# Nanobody swaps against Immunity protein 8

Target, Immunity protein 8 from Balneolaceae: MDKVFKRSYKIPLYSGRLYVVLCESLKEAQSELGLEFEAYGPLEDYDGGCFQRGNKYYIMLEHNPEPGVIAHECKHFVNHVFVTCGVELDRFNDEAECYLLGWAVEKSHNTIDKFKDEQ

Starting nanobody, numbered sequentially along the chain: QVQLVESGGGLVQAGDSLRLSCAASGRIYSNKAMGWFRQALGKEREFVAVIRWKTGRAYYTDSVKGRFTISRDNAKNTVYLQMNSLKPEDTAVYYCARAWHFSLDDRSDLYKYAYWGQGTQVTVSS

Predicted structure:
């Protein structure tokens, strides 16, 4: 079943909200969210992504993503937030990055767990 | 851990055919794409063919179009490369590769392939 399932979370310390969206079809998610996704090729060739619309941030995942996929998109999310807030990455002073990344990973898992509980 | 095992390489004459196989084993959440790269002696590893799991769409480098066909067996997590009308220029080590994620913002490049086989030698003599 290709159900689009989503939850949103207020970002701690930064402006905006994170939307974690679970879907197997980006075309269906695009229609249901009322959004237009940018892609370098046919949309059917992609399984997720991370993007921003104003102060809303979206992480798009399949319903049972590999742990590396979650980490990949959460890192994109942190980068979007930091660009918006004017925070530069500093590999020698990276605690803000690490905590926001961990928070996003947790919320992605919470959303996946909520989806599983409702099936 | 994911392991990719290639087979089917060998020594053949120009004009002959070979069929390469690559089986994926270990922990597999989902396939996104599997494909073939090759590396001739003294050259960089180059893309040959890939099949996307969601769509079944296949892509080929120009030099093999019409001669090579990539296919898959979903039940066995196996990809095949049928190589027809082989030329000496096809001589290379052929590597199986598996992509694990296609993100909307990522460019298509070598980094999408996180899992690689050990390679199988294909040698085409005149």
């Amino acid at each position: 079943m290709d159900k689009v399932f989503k939850r949103s979370y207020k970002i701690p310390l930064y402006s905006g909200r994170l939307y974690v969206v679970l879907c197997e079809s980006l075309k269906e998610a695009q229609s249901e969210l009322g959004l237009e996704f940018e892609a370098y090729g046919p949309l059917e060739d992609y399984d997720g992504g991370c993007f921003q619309r104003g102060n809303k941030y979206y992480i798009m995942l399949e319903h049972n993503p590999e742990p590396g996929v979650i980490a990949h998109e959460c890192k994109h999310f942190v980068n979007h937030v930091f660009v918006t807030c004017g925070v530069e990455l500093d590999r020698f002073n990276d605690e803000a990055e690490c905590y926001l990344l961990g928070w996003a990973v947790e919320k992605s898992h919470n959303t996946i767990d909520k989806f599983k509980d409702e099936q | 851990q994911v392991q990719l095992v290639e087979s089917g390489g060998g020594l053949v004459q120009a004009g002959d055919s070979l069929r390469l196989s690559c089986a994926a084993s270990g922990r597999i959440y989902s396939n996104k794409a599997m494909g073939w790269f090759r590396q001739a002696l003294g050259k960089e590893r180059e893309f040959v063919a890939v099949i996307r799991w969601k769509t079944g769409r296949a892509y080929y480098t120009d030099s093999v179009k019409g001669r090579f066909t990539i296919s898959r067996d979903n039940a066995k997590n196996t990809v095949y490369l049928q190589m027809n009308s082989l030329k000496p220029e096809d001589t290379a080590v052929y590597y199986c590769a598996r992509a694990w994620h296609f993100s909307l913002d990522d460019r298509s490049d070598l980094y999408k392939y996180a899992y690689w086989g050990q390679g199988t030698q294909v040698t085409v003599s005149s």

All structures and binding effects here are inferred by computation, not observed in experiments.

Mutant 1. What happens when the starting nanobody takes Arg52Tyr in CDR2, with Leu104Pro and Lys112Ile in CDR3? Prediction: binding is improved. The starting design has no reliable placement on the target, but this mutant does. Tyr52 lies against target Asp45, Pro104 nestles among target Gly41, Asp45 and Tyr46, and Ile112 makes no lasting contact. Proline may steady CDR3, though no swap can take the credit alone. All three carry forward in the best design so far.

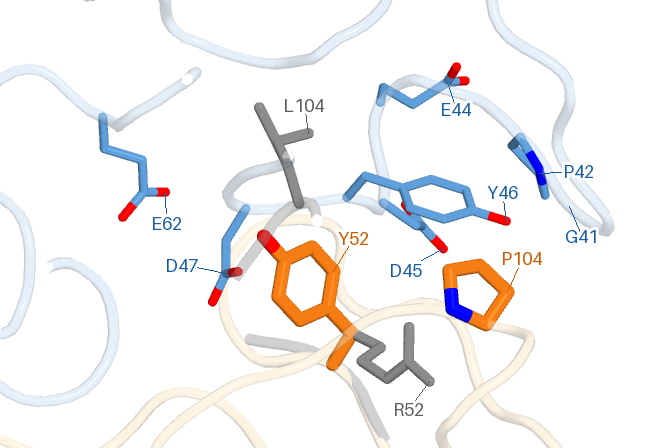
Leu104Pro and Arg52Tyr near target Asp45 and Tyr46, with the old binder overlaid on the new pose, old side chains gray, new ones orange and target residues blue. Dashes in these pictures mark polar contacts in a single prediction; the discussion ignores those that don't recur across predictions.

Mutant 2. How do Ser30Gln in CDR1, Tyr59Phe in CDR2 and Ser103Phe in CDR3 fare together? Prediction: a large loss. Ser30 grazes target Glu66, Tyr59 hydrogen-bonds to target Asp45, and Ser103 rests on target Tyr46. The mutant has no dependable pose. Losing the Tyr59 hydroxyl or crowding position 103 could be responsible, but the effects cannot be separated.

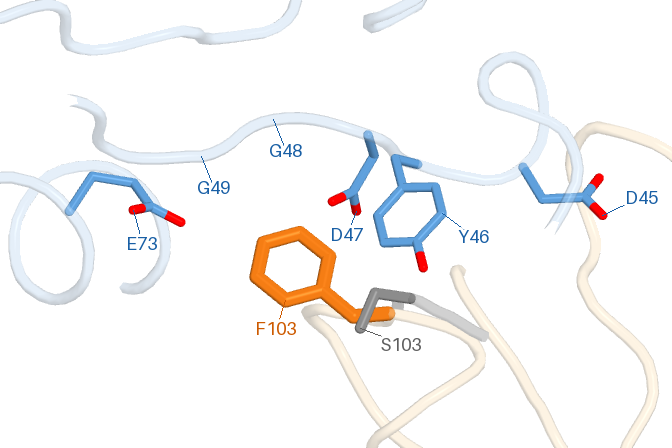
Ser103Phe near target Asp45, Tyr46 and Asp47.

Mutant 3. What does Asn31Ile do in CDR1? Prediction: it impairs binding. Asn31 has no persistent contact with the target, yet with the branched, nonpolar isoleucine the model cannot place the binder with confidence. The contacts do not explain this.

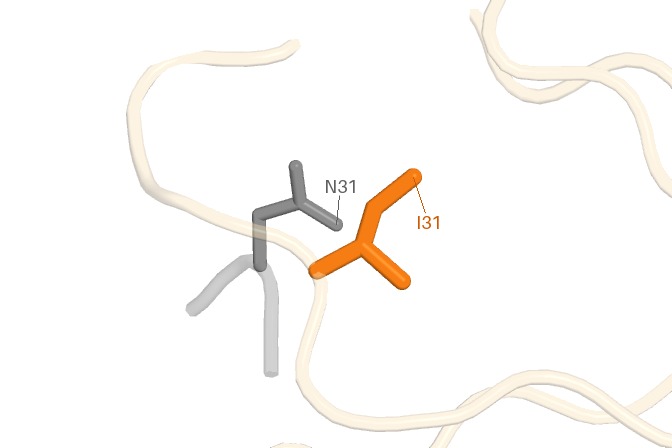
Asn31Ile, with no target residue close enough to draw.

Mutant 4. How does Phe102Lys in CDR3 affect binding? Prediction: binding is reduced. The Phe102 backbone hydrogen-bonds to target Asp47, including a bond between the two main chains. Lysine might seem a good match for an acidic neighbor, but it yields no reliable pose. The phenyl ring may help hold this backbone in position.

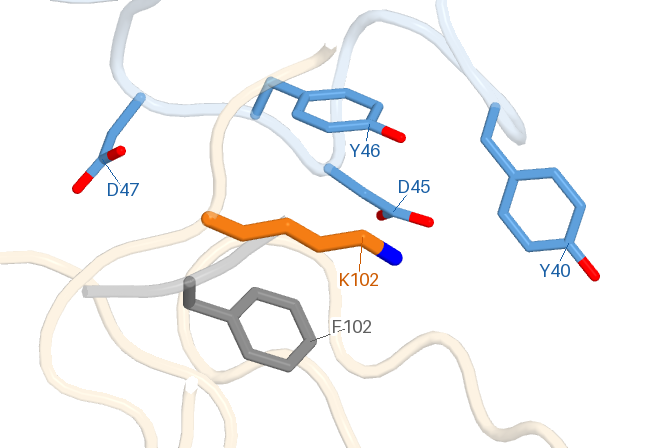
Phe102Lys near target Asp45, Tyr46 and Asp47.

Mutant 5. What comes of combining Thr55Ser and Tyr59Phe in CDR2 with Asp105Glu in CDR3? Prediction: a loss. Thr55 sits against target Glu44 and Asp45, and both it and Tyr59 hydrogen-bond to Asp45. Binder Asp105 touches target Tyr40 and Tyr46, hydrogen-bonding to the latter. The swaps remove a methyl, remove a hydroxyl and lengthen an acid. Together these modest changes leave the pose uncertain, and none can be singled out.

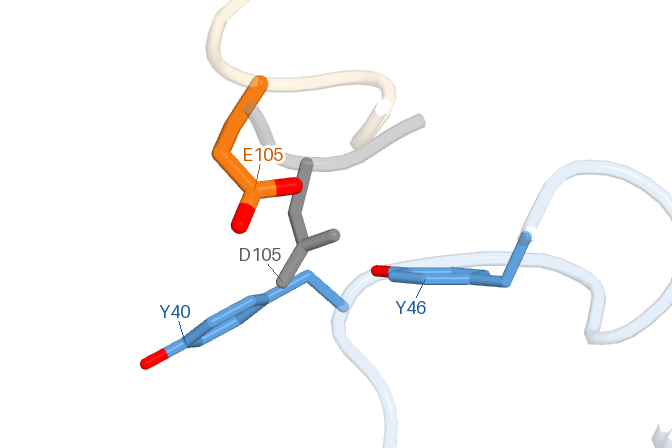
Asp105Glu near target Tyr40 and Tyr46.

Mutant 6. What is the effect of Arg57Val in CDR2? Prediction: the mutant is much less likely to bind, by the model. Arg57 lies along target Pro42 and Asp45 and forms salt bridges with target Glu44 and Asp45. With valine, no convincing pose emerges. A short, neutral side chain probably lacks both the reach and the charge for this acidic loop.

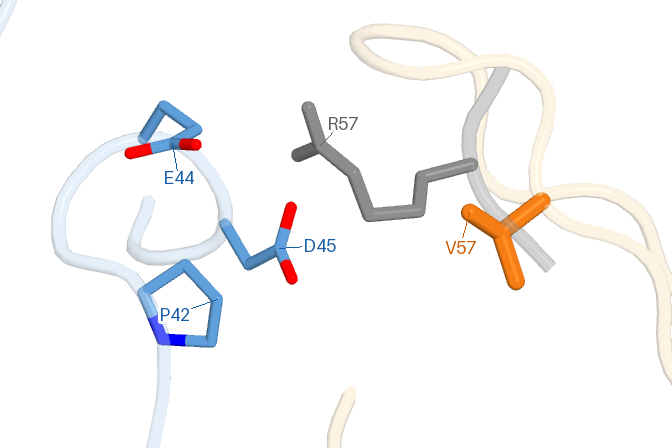
Arg57Val near target Pro42, Glu44 and Asp45.

Mutant 7. How does the binder respond to Tyr29Ser in CDR1? Prediction: a gain. Tyr29 only brushes target Glu66, and Ser29 has no steady contact, while binder Phe102 now settles against target Asp45. Removing a bulky ring at the edge may let the loops seat better, so any benefit looks indirect. Ser29 joins the best design so far.

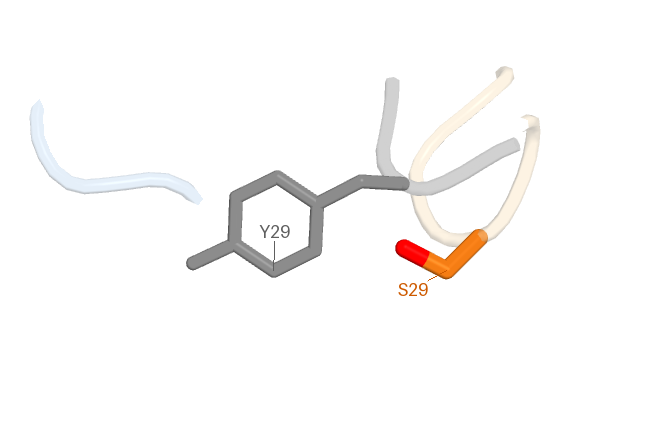
Tyr29Ser, with the old binder overlaid on the new pose and no target residue close enough to draw.

Mutant 8. What if CDR3 takes His101Phe, Phe102Glu and Asp105Glu at once? Prediction: binding is greatly reduced. His101 hydrogen-bonds to target Asp47 and touches target Val69. Phe102 engages target Asp45 and Asp47, and Asp105 meets the target's Tyr40 and Tyr46. The mutant cannot be placed reliably. Phenylalanine lacks histidine's hydrogen-bonding groups, and Glu102 would bring an acid close to other acids, but each swap's share is unknown.

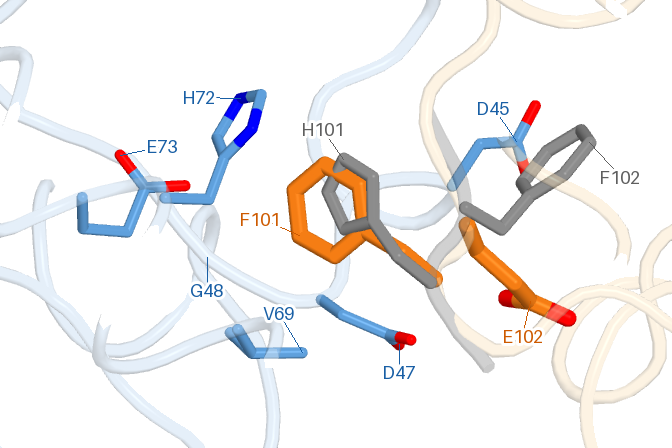
His101Phe and Phe102Glu near target Asp45, Asp47 and Val69.

Mutant 9. What does Asn31Ile do now that its CDR1 neighbor is Ser29? Prediction: binding is again impaired. This time a pose holds, though neither Asn31 nor Ile31 makes steady contact with the target. Binder His101 gains packing on target His72 and a hydrogen bond to target Glu73, while Phe102 loses touch with target Asp45. Position 31 may influence how CDR3 sits, and new contacts need not mean a better design.

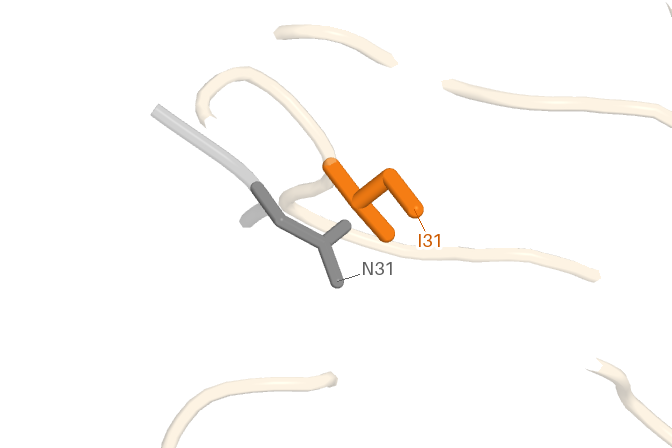
Asn31Ile in the Ser29 design, with no target residue close enough to draw.

Mutant 10. How does Asp105Ile in CDR3 fare? Prediction: a large loss. Asp105 packs against target Tyr40 and Tyr46 and hydrogen-bonds to Tyr46, whereas the isoleucine mutant has no trustworthy pose. Isoleucine gives up that bond, and its branched shape may fit poorly against the rings.

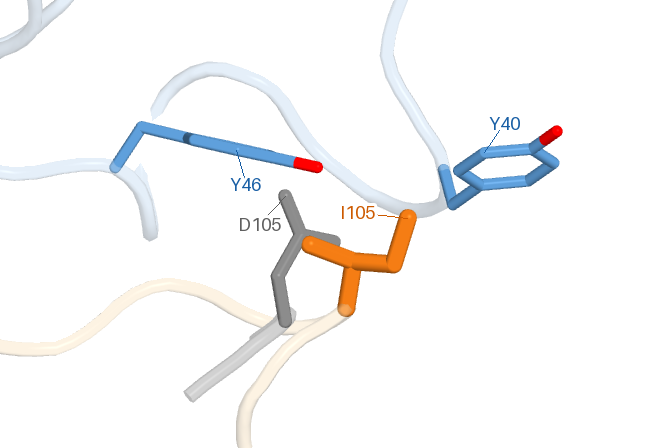
Asp105Ile near target Tyr40 and Tyr46.

Mutant 11. What follows from Phe102Tyr in CDR3? Prediction: binding is severely impaired. Phe102 rests on target Asp45 while its backbone bonds to target Asp47. Adding just a hydroxyl leaves the model without a settled pose. The site may have little room for a longer ring or little tolerance for a polar tip.

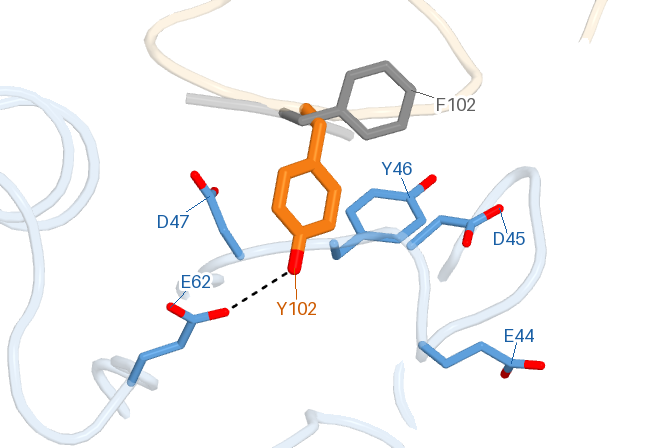
Phe102Tyr near target Asp45, Asp47 and Glu62.

Mutant 12. What does Lys54His change in CDR2? Prediction: the model makes binding far less likely. Lys54 hydrogen-bonds to the backbone of target Glu24 and forms a salt bridge with target Glu62. With histidine, the placement becomes unreliable. Being shorter and mostly uncharged at neutral pH, it probably replaces neither interaction.

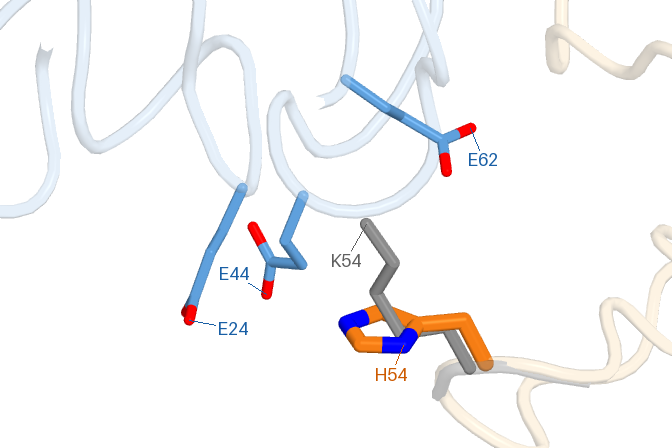
Lys54His near target Glu24, Glu44 and Glu62.

Mutant 13. What is the result of Arg107Tyr in CDR3? Prediction: a large gain. Neither side chain keeps contact with the target. Elsewhere, binder Lys32 gains a salt bridge with target Asp47 and binder Arg98 gains one with target Glu66, while Ser30 loses its hydrogen bond and packing with Glu66. Tyrosine may reshape CDR3 so that these charges pair better. Tyr107 is kept in the best design so far.

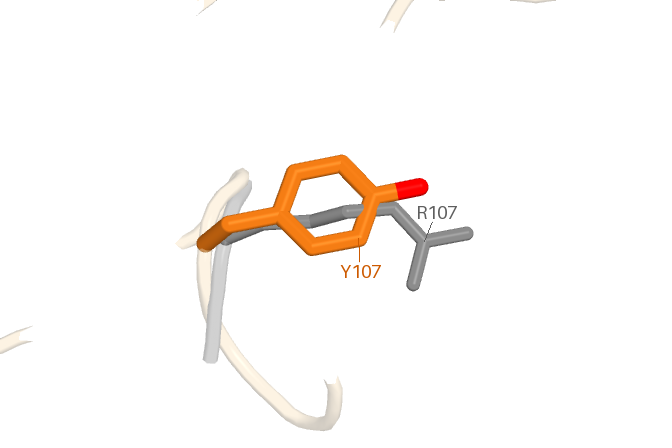
Arg107Tyr, with no target residue close enough to draw.

Mutant 14. How does Trp100Phe in CDR3 affect the design? Prediction: binding is sharply reduced. Trp100 covers target Gly68, Val69 and His72 on a helix. Phenylalanine keeps Gly68 and Val69 but loses His72, and a new contact between binder His101 and Val69 does not compensate. The larger indole ring seems needed to span this patch.

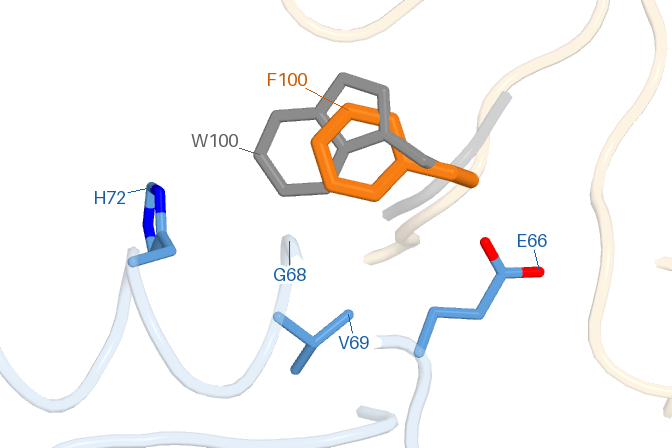
Trp100Phe near target Gly68, Val69 and His72.

Mutant 15. What happens with Pro104Asp in CDR3? Prediction: a large loss. Pro104 fits against target Gly41, Asp45 and Tyr46, and aspartate leaves no credible pose. The swap frees the backbone and puts a negative charge near target Asp45, either of which could unsettle the loop.

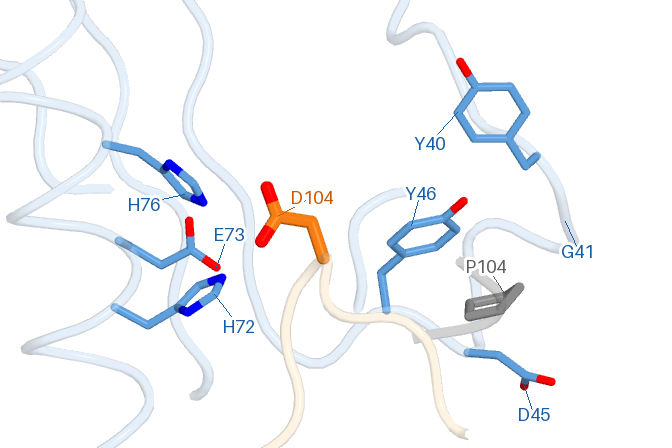
Pro104Asp near target Gly41, Asp45 and Tyr46, with the mutant overlaid on the earlier design's pose.

Mutant 16. How does Asp105Phe in CDR3 compare? Prediction: binding is essentially unchanged. Phe105 keeps the packing on target Tyr40 but gives up aspartate's packing and hydrogen bond with target Tyr46, while binder Pro104 gains contact with target Pro42. That bond is therefore dispensable here, and a flat ring may offset its loss in a way isoleucine could not. The best design so far retains Asp105.

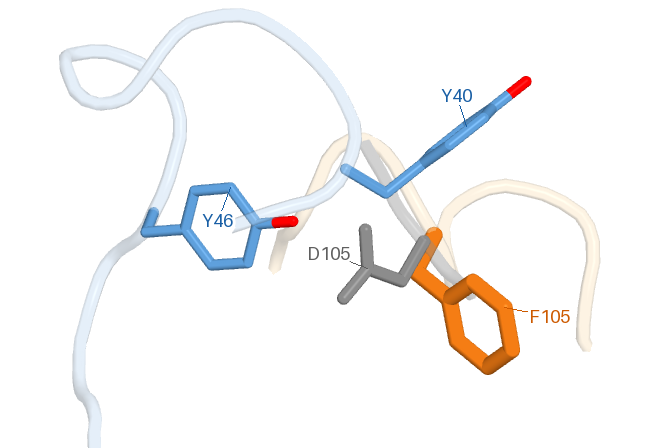
Asp105Phe near target Tyr40 and Tyr46.

Mutant 17. What does Phe102Asn do in CDR3? Prediction: it impairs binding. Asn102 keeps the backbone bonds to target Asp47, adds a side-chain hydrogen bond to it, and packs on target Tyr46 and Asp47 instead of Asp45. The pose shifts, bringing binder Tyr52 onto target Tyr46 and binder His101 onto target Gly48 and Val69. However, the binder loses Lys32's packing on Asp47, Lys54's salt bridge with Glu62 and Tyr59's hydrogen bond to Asp45. Phenylalanine probably sets the alignment for these surrounding contacts.

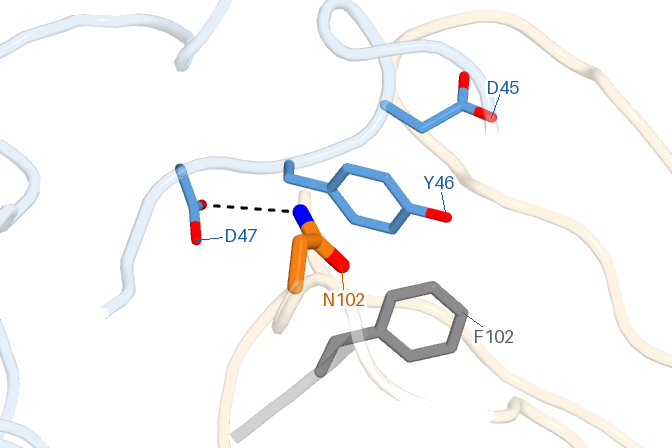
Phe102Asn near target Asp45, Tyr46 and Asp47.

The best design overall is mutant 13, which carries Tyr29Ser, Arg52Tyr, Leu104Pro, Arg107Tyr and Lys112Ile. Its predicted binding is greatly improved over the start, with moderate confidence in the modelled interface.

Its sequence: QVQLVESGGGLVQAGDSLRLSCAASGRISSNKAMGWFRQALGKEREFVAVIYWKTGRAYYTDSVKGRFTISRDNAKNTVYLQMNSLKPEDTAVYYCARAWHFSPDDYSDLYIYAYWGQGTQVTVSS

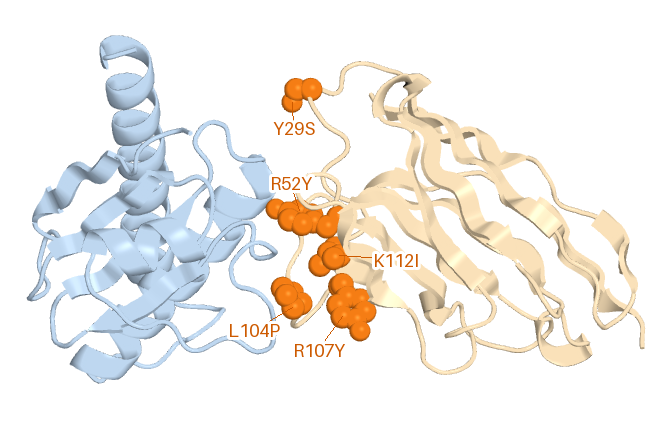
The whole final complex, with the target pale blue, the binder pale orange and side chains that differ from the start as orange spheres.

The predictions favor a binder that meets this target's acidic loops with long, positive side chains and hydrogen-bond donors. Binder Lys32 pairs with target Asp47 and Glu62, Lys54 with Glu62, Arg57 with Asp45, and Arg98 with Glu66. Binder Tyr52, Thr55 and Tyr59 gather around target Asp45, and His101 bonds to target Asp47, although these residues were never swapped singly.

In CDR3, the predictions favor close shape matching: tryptophan at 100 across the target helix, phenylalanine at 102 with its backbone bonded to target Asp47, and proline at 104 against the loop from Gly41 to Tyr46. Ser103 rests on target Tyr46, while position 105 accepts aspartate or phenylalanine beside target Tyr40. Away from direct contact, serine at 29, asparagine at 31 and tyrosine at 107 are preferred.

The changes to avoid, by the model, are short or neutral replacements at 54 and 57, a smaller ring at 100, polar or charged side chains at 102, an acid at 104, and isoleucine at 31 or 105.